Engineer: An aspartate in a target loop lies between a lysine and another aspartate from our binder, a 93-residue minibinder. The target is a lipocalin-like domain-containing protein from Candidatus Amoebophilus asiaticus.

Target: MLVITFILISCGDPYKVIYGRWQIYKYESAPISALTDEEATGLLGEEFTFSKDYIIIGGIKIEHPSYKFREEKANDYFYINYRMPKEFICIEQEIIKILELGIDKSKLIDYKRGKHRKDNLILYIPRLIFYENELIFYFDGVFFYLKKIK

Starting binder: MIEPEVRVKDLGNGEYEVRALFYSEELGEEYLEAIMKANKDNLEMKISRFEDPEDPLLTYKDDVPLLDDPEETKELLKDKLKRVIERFLEKIK

A model of the two together, with the target as the first chain:
């Protein structure tokens, strides 16, 4: 009697949870930041679109992005990258996911025409924290929180 | 408030060092030095008393965009250093 057990390995797109439209809805400034409250407030409502084939940030479309999740020990990541504990932005998990963005910056020539820092945000965001279905990025001493909209 | 003089040294290979010497009455009329070191992977800035550089009063970490134009990168780094100094001075008031 032969018993054949098939183990189905589901190979989904691990970045499907990232695809969609996201919006900056709040921020948390480090004790010292290079942005003022006025400048950080001015970035609220900015939209990010991530898809398999392109990214849109600040009205700039970058084609053929790459995405890479990696896991990091949260306290180590925060100390190395920010010189602060993970609790500063209320991270309770010991392990966090980091989303790394691979983009071709040679397509960013129009960024030099922007007069506001928001027109150049994509230059500053190589990595985002993926935590509790939100994306969080650090820019000029400020943590910005993205929530997926629809 | 007196704007600090900022000096940038291009170390080659996408590495930069930015320095500013400035003054604070709140810390006993001492000169302070801000030193920022930046490369493609890391930006770290320390503010310390000029006469005690091994005991930083502030360590600031950030990411650095690698711009194709070195002169544009230098101006970005100068601006970032000045802004952090201004916020530091406001904080210690």
């Amino acid at each position: 009697m032969l018993v054949i057990t098939f183990i189905l390995i589901s190979c989904g797109d691990p970045y499907k949870v990232i695809y969609g439209r996201w919006q900056i809805y709040k921020y948390e400034s480090a004790p010292i930041s290079a942005l003022t409250d006025e400048e950080a407030t001015g970035l609220l409502g900015e939209e990010f679109t991530f898809s398999k084939d392109y990214i849109i940030i600040g009205g700039i479309k970058i084609e053929h992005p790459s995405y890479k999740f990696r896991e990091e020990k949260a306290n180590d990541y925060f100390y190395i990258n920010y010189r602060m504990p993970k609790e500063f932005i209320c991270i309770e998990q010991e392990i966090i996911k980091i989303l790394e963005l691979g983009i071709d910056k040679s397509k960013l020539i129009d960024y030099k025409r922007g007069k506001h820092r928001k027109d150049n945000l994509i230059l500053y965001i190589p990595r985002l924290i993926f935590y509790e279905n939100e994306l969080i990025f650090y820019f000029d001493g400020v943590f910005f929180y993205l929530k997926k909209i629809k | 408030m007196i704007e600090p003089e900022v000096r940038v040294k291009d170390l080659g290979n996408g590495e930069y060092e930015v320095r500013a010497l400035f003054y604070s009455e709140e810390l006993g009329e001492e000169y302070l030095e801000a030193i920022m070191k930046a490369n493609k992977d890391n930006l770290e800035m320390k503010i310390s008393r000029f006469e005690d550089p091994e005991d930083p009063l502030l360590t600031y970490k950030d990411d650095v965009p690698l711009l194709d134009d070195p002169e544009e990168t230098k101006e970005l780094l100068k601006d970032k250093l000045k802004r952090v100094i201004e916020r530091f001075l406001e904080k210690i008031k």

Analyst: That is target Asp140. Every structure and binding change here is computed, and none is confirmed by measurement.

Engineer: Any benefit from lysine in place of binder Glu44, with threonine in place of Glu72?

Analyst: No predicted benefit, no harm. Position 44 loses its salt bridge to target Arg83, while helical Thr72 settles against target Tyr111. The bridge may be dispensable, or the changes may cancel. The starting design remains the running best.

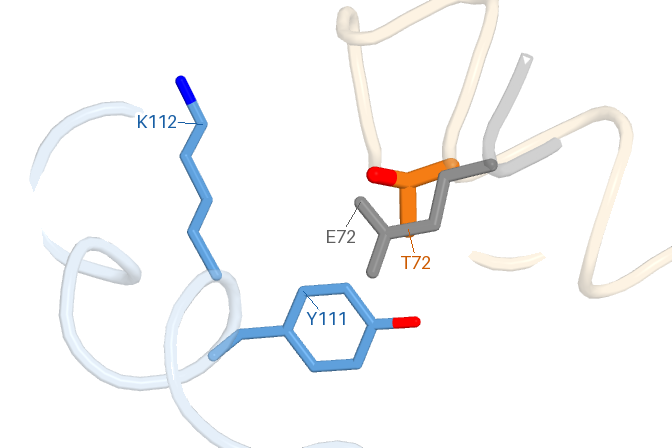
Threonine in place of Glu72 near target Tyr111 and Lys112, with old side chains gray, new ones orange and target residues blue. Only one of the repeated predictions is pictured each time, with dashes for its possible hydrogen bonds; the text follows the consensus of the predictions, so the two can differ.

Engineer: How does serine in place of Glu44, with asparagine in place of Asp62, compare?

Analyst: It falls far short in predicted affinity. Both strand positions lose their charge, one beside target Arg83, the other beside target Asp140. No reliable pose emerges, so the cause is unclear.

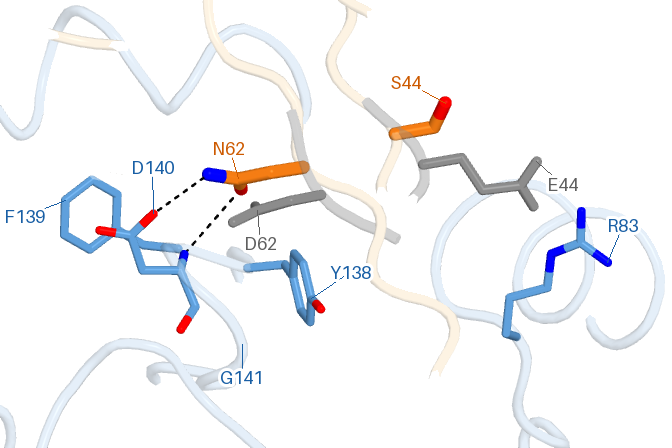
Serine in place of Glu44 and asparagine in place of Asp62, with target Arg83 and Asp140.

Engineer: Would alanine in place of Val84 bind less well?

Analyst: Yes, far less well in the prediction, with no trustworthy pose. This helix valine rests on target Ala34, and alanine is probably too small to fill that space.

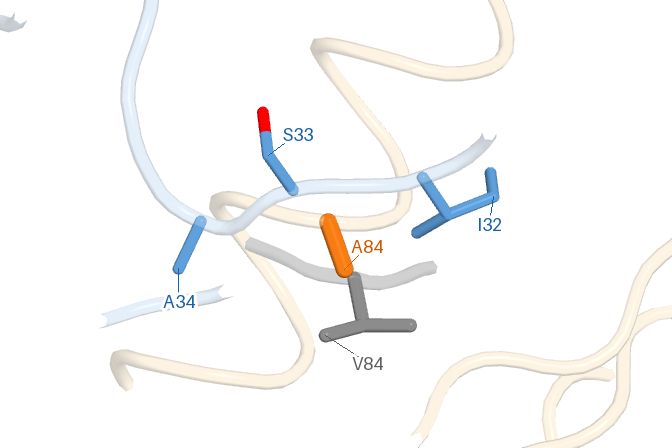
Alanine in place of Val84, with target Ile32, Ser33 and Ala34.

Engineer: Any gain from glutamate in place of Lys80, with lysine in place of Arg83?

Analyst: None. It's a large predicted liability, and the pose is uncertain. In the original helix, Lys80 pairs with target Asp140, which glutamate would likely repel. Binder Arg83 bonds to target Glu39 and the Ala34 backbone, a double job lysine may manage poorly. Either edit could be responsible.

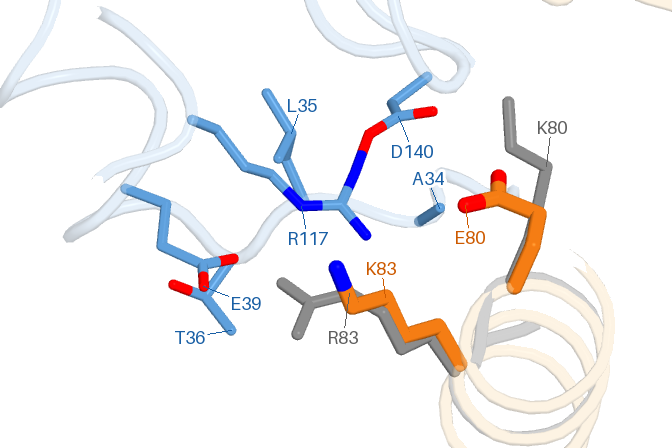
Glutamate in place of Lys80 and lysine in place of Arg83, overlaid on the earlier pose with target Ala34, Glu39 and Asp140.

Engineer: How does methionine in place of Lys80 compare?

Analyst: Its modelled affinity falls short. Methionine lies against target Ala34 and Arg117 but gives up the Asp140 salt bridge, suggesting that positive charge matters more here than packing.

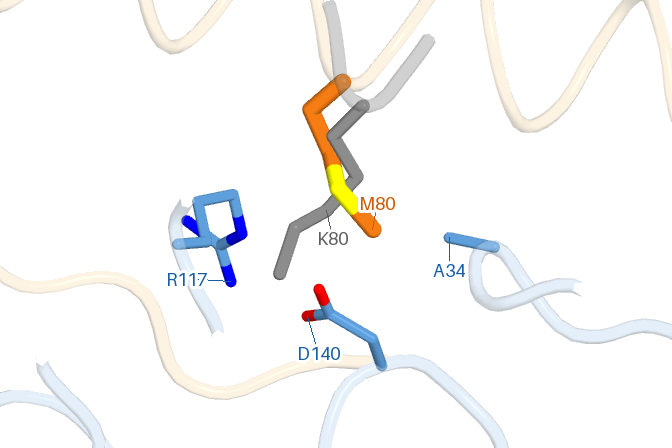
Methionine in place of Lys80, with target Ala34, Arg117 and Asp140.

Engineer: Would asparagine in place of Asp63 weaken binding?

Analyst: No, it's predicted to bind better. This loop residue trades a salt bridge with target Arg127 for hydrogen bonds to the backbone of target Tyr124 and Tyr138, plus packing on Pro126. An amide can donate hydrogen bonds as well as accept them, which plausibly suits that backbone. Binder Asp62 also gains a bond to the target Asp140 backbone. This becomes the running best.

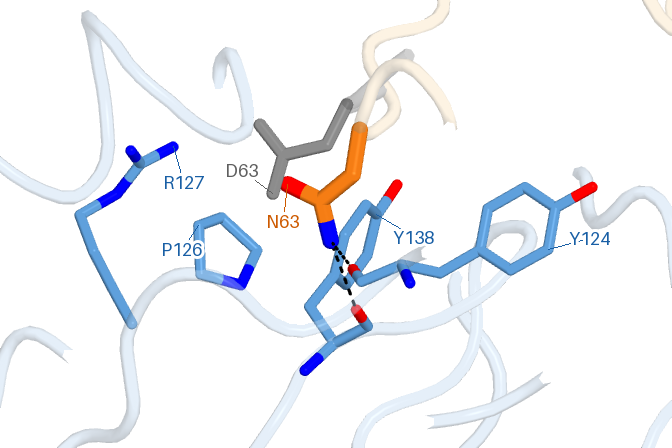
Asparagine in place of Asp63, with target Tyr124, Pro126, Arg127 and Tyr138.

Engineer: Any benefit from glycine in place of Asn42, with valine in place of Lys61?

Analyst: Yes, a predicted benefit, and both carry forward. Position 42 has no stable target contact either way. Val61 loses lysine's contacts with target Ile80 and Asn81, but keeps the packing on Tyr82 and Arg83 and the backbone bond to Tyr138. Valine suits strands and removes a positive charge beside target Arg83, which may help, though neither edit appears alone.

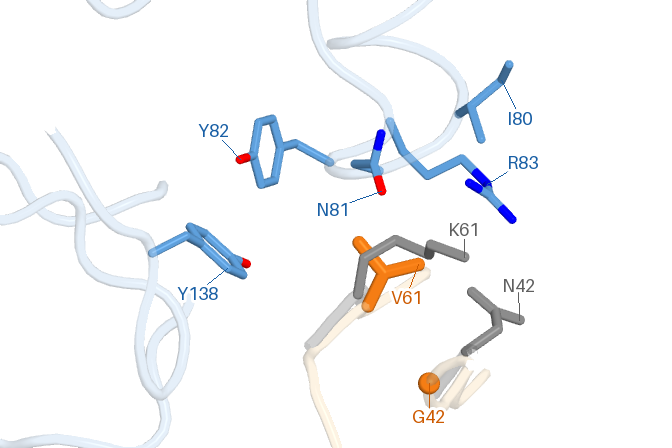
Glycine in place of Asn42 and valine in place of Lys61, with target Tyr82, Arg83 and Tyr138.

Engineer: How does tryptophan in place of Asp62, with aspartate in place of Glu72, compare?

Analyst: It falls far below the running best in computed affinity. Trp62 touches target Ala34, Tyr138, Asp140 and Gly141 but loses the bond to the Asp140 backbone, and its strand neighbours lose packing. Asp72 only grazes target Arg113. Crowding by the ring is a possible cause.

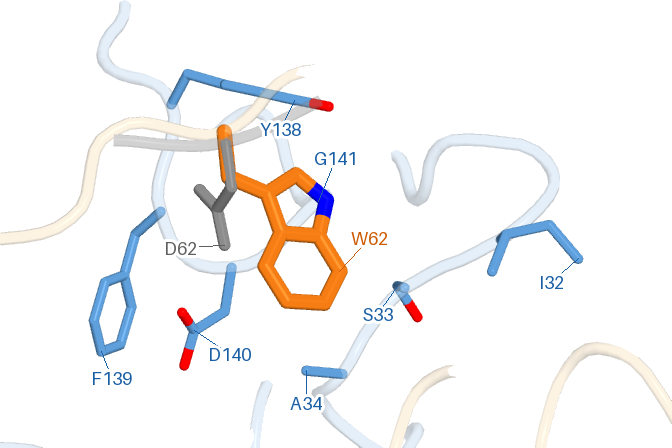
Tryptophan in place of Asp62, with target Ala34, Tyr138, Asp140 and Gly141.

Engineer: Would phenylalanine in place of Arg83, with isoleucine in place of Arg87, bind less well?

Analyst: Yes, far less well by prediction, with no dependable pose. Between them, these helix arginines bond to target Ser33, Ala34, Leu35 and Glu39, largely through the target's backbone. Hydrophobic side chains cannot make those bonds, a likely reason, though each edit's share is unknown.

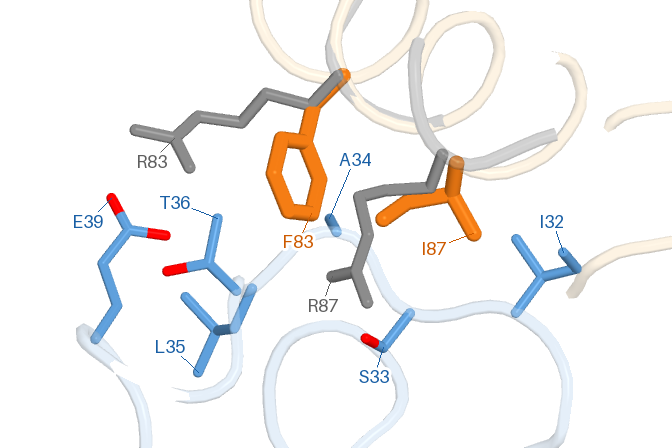
Phenylalanine in place of Arg83 and isoleucine in place of Arg87, overlaid on the earlier pose with target Ser33, Ala34, Leu35 and Glu39.

Engineer: Anything gained from glutamine in place of Glu72, with tryptophan in place of Leu76?

Analyst: No benefit or harm is predicted. In the helix, Leu76 only brushes target Tyr124, whereas tryptophan packs against it and forms a hydrogen bond. Gln72 skims target Lys112. The added contact brings no clear return, so neither edit stays.

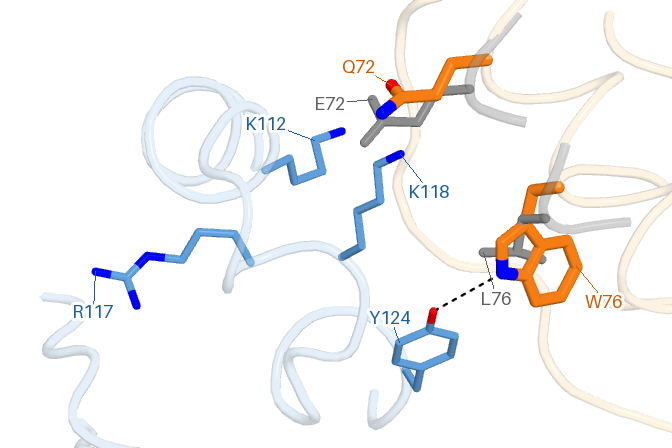
Glutamine in place of Glu72 and tryptophan in place of Leu76, with target Lys112 and Tyr124.

Engineer: How does isoleucine in place of Val84 compare?

Analyst: It closely matches the running best in predicted affinity. Isoleucine sits more fully against target Ile32 and Ala34, but binder Tyr60 and Arg83 lose packing on that loop, perhaps an even trade. Valine stays.

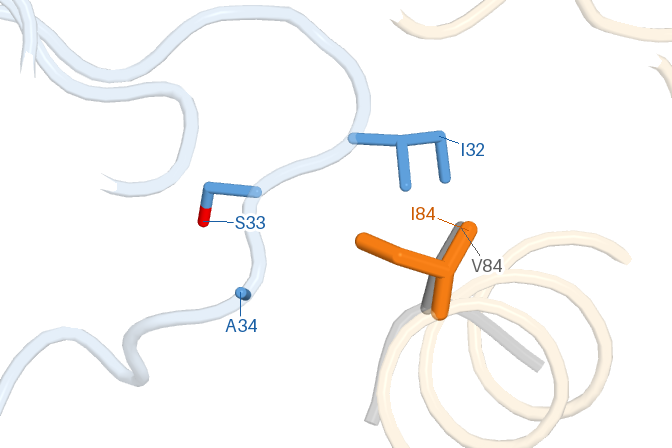
Isoleucine in place of Val84, with target Ile32 and Ala34.

Engineer: Would serine in place of Val61, with phenylalanine in place of Asp62, weaken binding?

Analyst: Yes, greatly in the model, which finds no convincing pose. Serine offers target Tyr82 less to pack against, and phenylalanine cannot reproduce aspartate's hydrogen bonding near target Asp140. Either could matter.

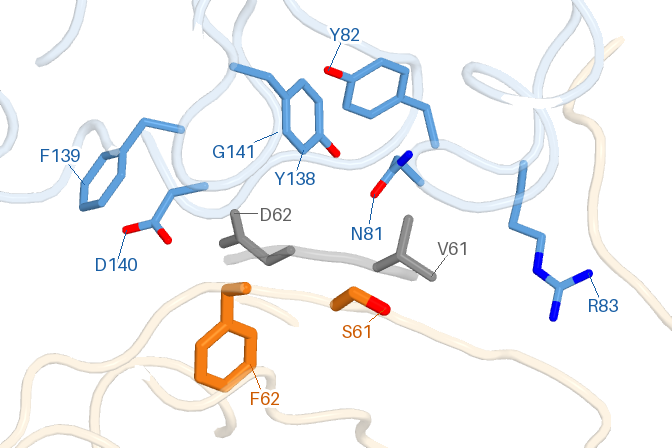
Serine in place of Val61 and phenylalanine in place of Asp62, with target Tyr82, Arg83 and Asp140.

Engineer: Any benefit from valine in place of Leu66?

Analyst: No predicted benefit, no harm, so leucine stays. This loop position exchanges packing on target Lys105 for a backbone hydrogen bond with target Leu123. Either hydrophobic residue seems acceptable.

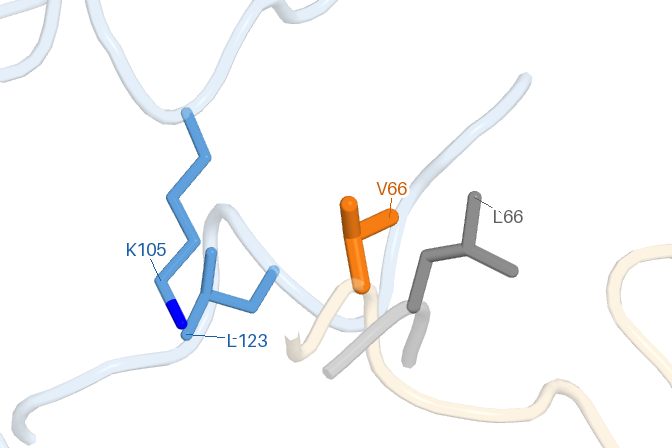
Valine in place of Leu66, with target Lys105 and Leu123.

Engineer: How does lysine in place of Glu72, with leucine in place of Lys91, compare?

Analyst: It's predicted to outperform the running best, and replaces it. Leu91, in the helix, loses a bond to the target Pro31 backbone but still rests on Ile32, a natural hydrophobic partner. Position 72 has no lasting contact before or after, while binder Leu66 gains packing on target Leu123. The contacts don't settle which edit helps.

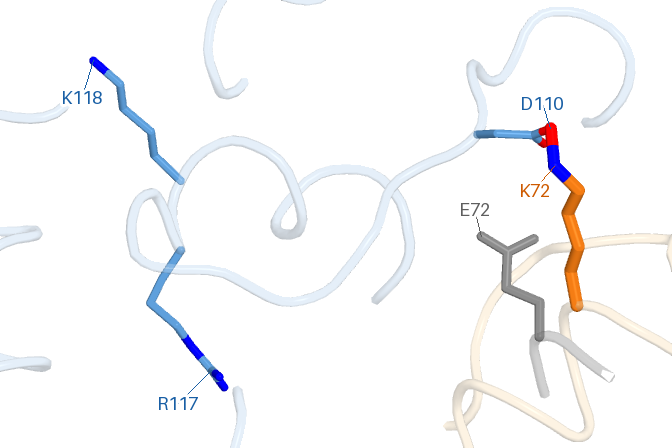
Lysine in place of Glu72, with target Asp110, Arg117 and Lys118.

Engineer: Would tyrosine in place of Thr59, with lysine in place of Leu67, bind less well?

Analyst: Yes, the predicted loss is large. Strand position 59 loses a faint touch on target Ile32. Leu67 nestles against target Leu108 and Leu123, whereas lysine hardly reaches Leu123, and binder Leu66 loses its hold there too. Charge probably suits this hydrophobic patch poorly, though tyrosine may contribute.

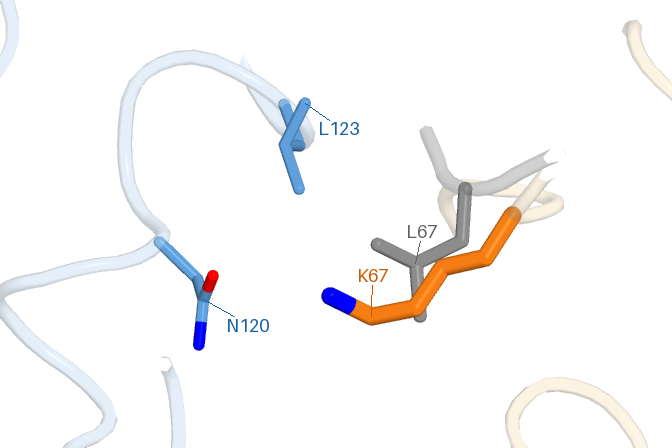
Lysine in place of Leu67 near target Asn120 and Leu123, with the old binder overlaid on the new pose.

Engineer: Any gain from asparagine in place of Pro65, with glutamine in place of Leu66?

Analyst: None. It's a large computed liability. The pose shifts, position 65 moves from target Tyr124 to Leu121, and Gln66 loses its hold on target Leu123. Binder Asn63 also loses its bond to target Tyr124. The loop may need proline's rigidity, leucine's packing or both.

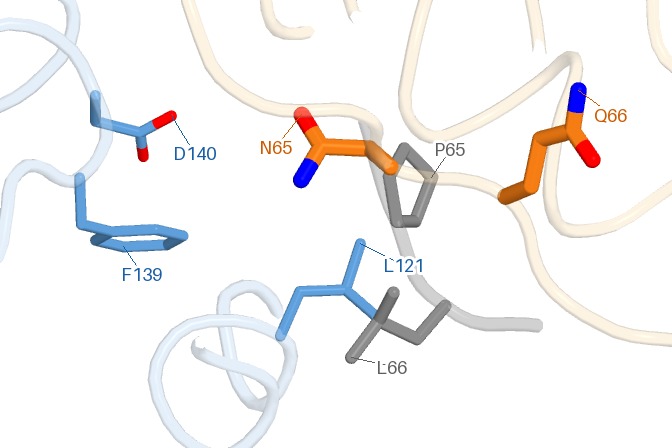
Asparagine in place of Pro65 and glutamine in place of Leu66 near target Leu121, Phe139 and Asp140, with the old binder overlaid on the new pose.

Engineer: Which design is best overall?

Analyst: The one carrying Gly42, Val61, Asn63, Lys72 and Leu91. It's predicted to bind far better than the start, with a confidently modelled interface.

Final binder: MIEPEVRVKDLGNGEYEVRALFYSEELGEEYLEAIMKANKDGLEMKISRFEDPEDPLLTYVDNVPLLDDPEKTKELLKDKLKRVIERFLELIK

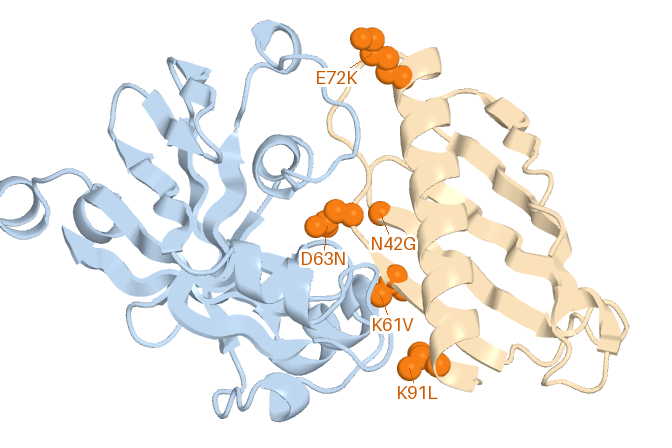
The final complex, target pale blue and binder pale orange, with side chains that differ from the start as orange spheres.

Engineer: So what does this target want?

Analyst: The predictions favor asparagine at binder position 63 for the target's backbone at Tyr124 and Tyr138, and lysine at 80 for target Asp140. They favor valine or isoleucine at 84, against target Ala34.

With less certainty, because these edits come in pairs, they favor arginines at 83 and 87 for the target's Ser33 to Glu39 stretch, valine at 61 beside target Tyr82 and Arg83, and leucine at 91 on target Ile32. Likewise they favor keeping Asp62, Pro65, and hydrophobic residues at 66 and 67 near target Leu123.

They argue against shrinking 84 or removing the positive charge at 80, and more tentatively against aromatic rings at 62 or polar side chains at 65 to 67.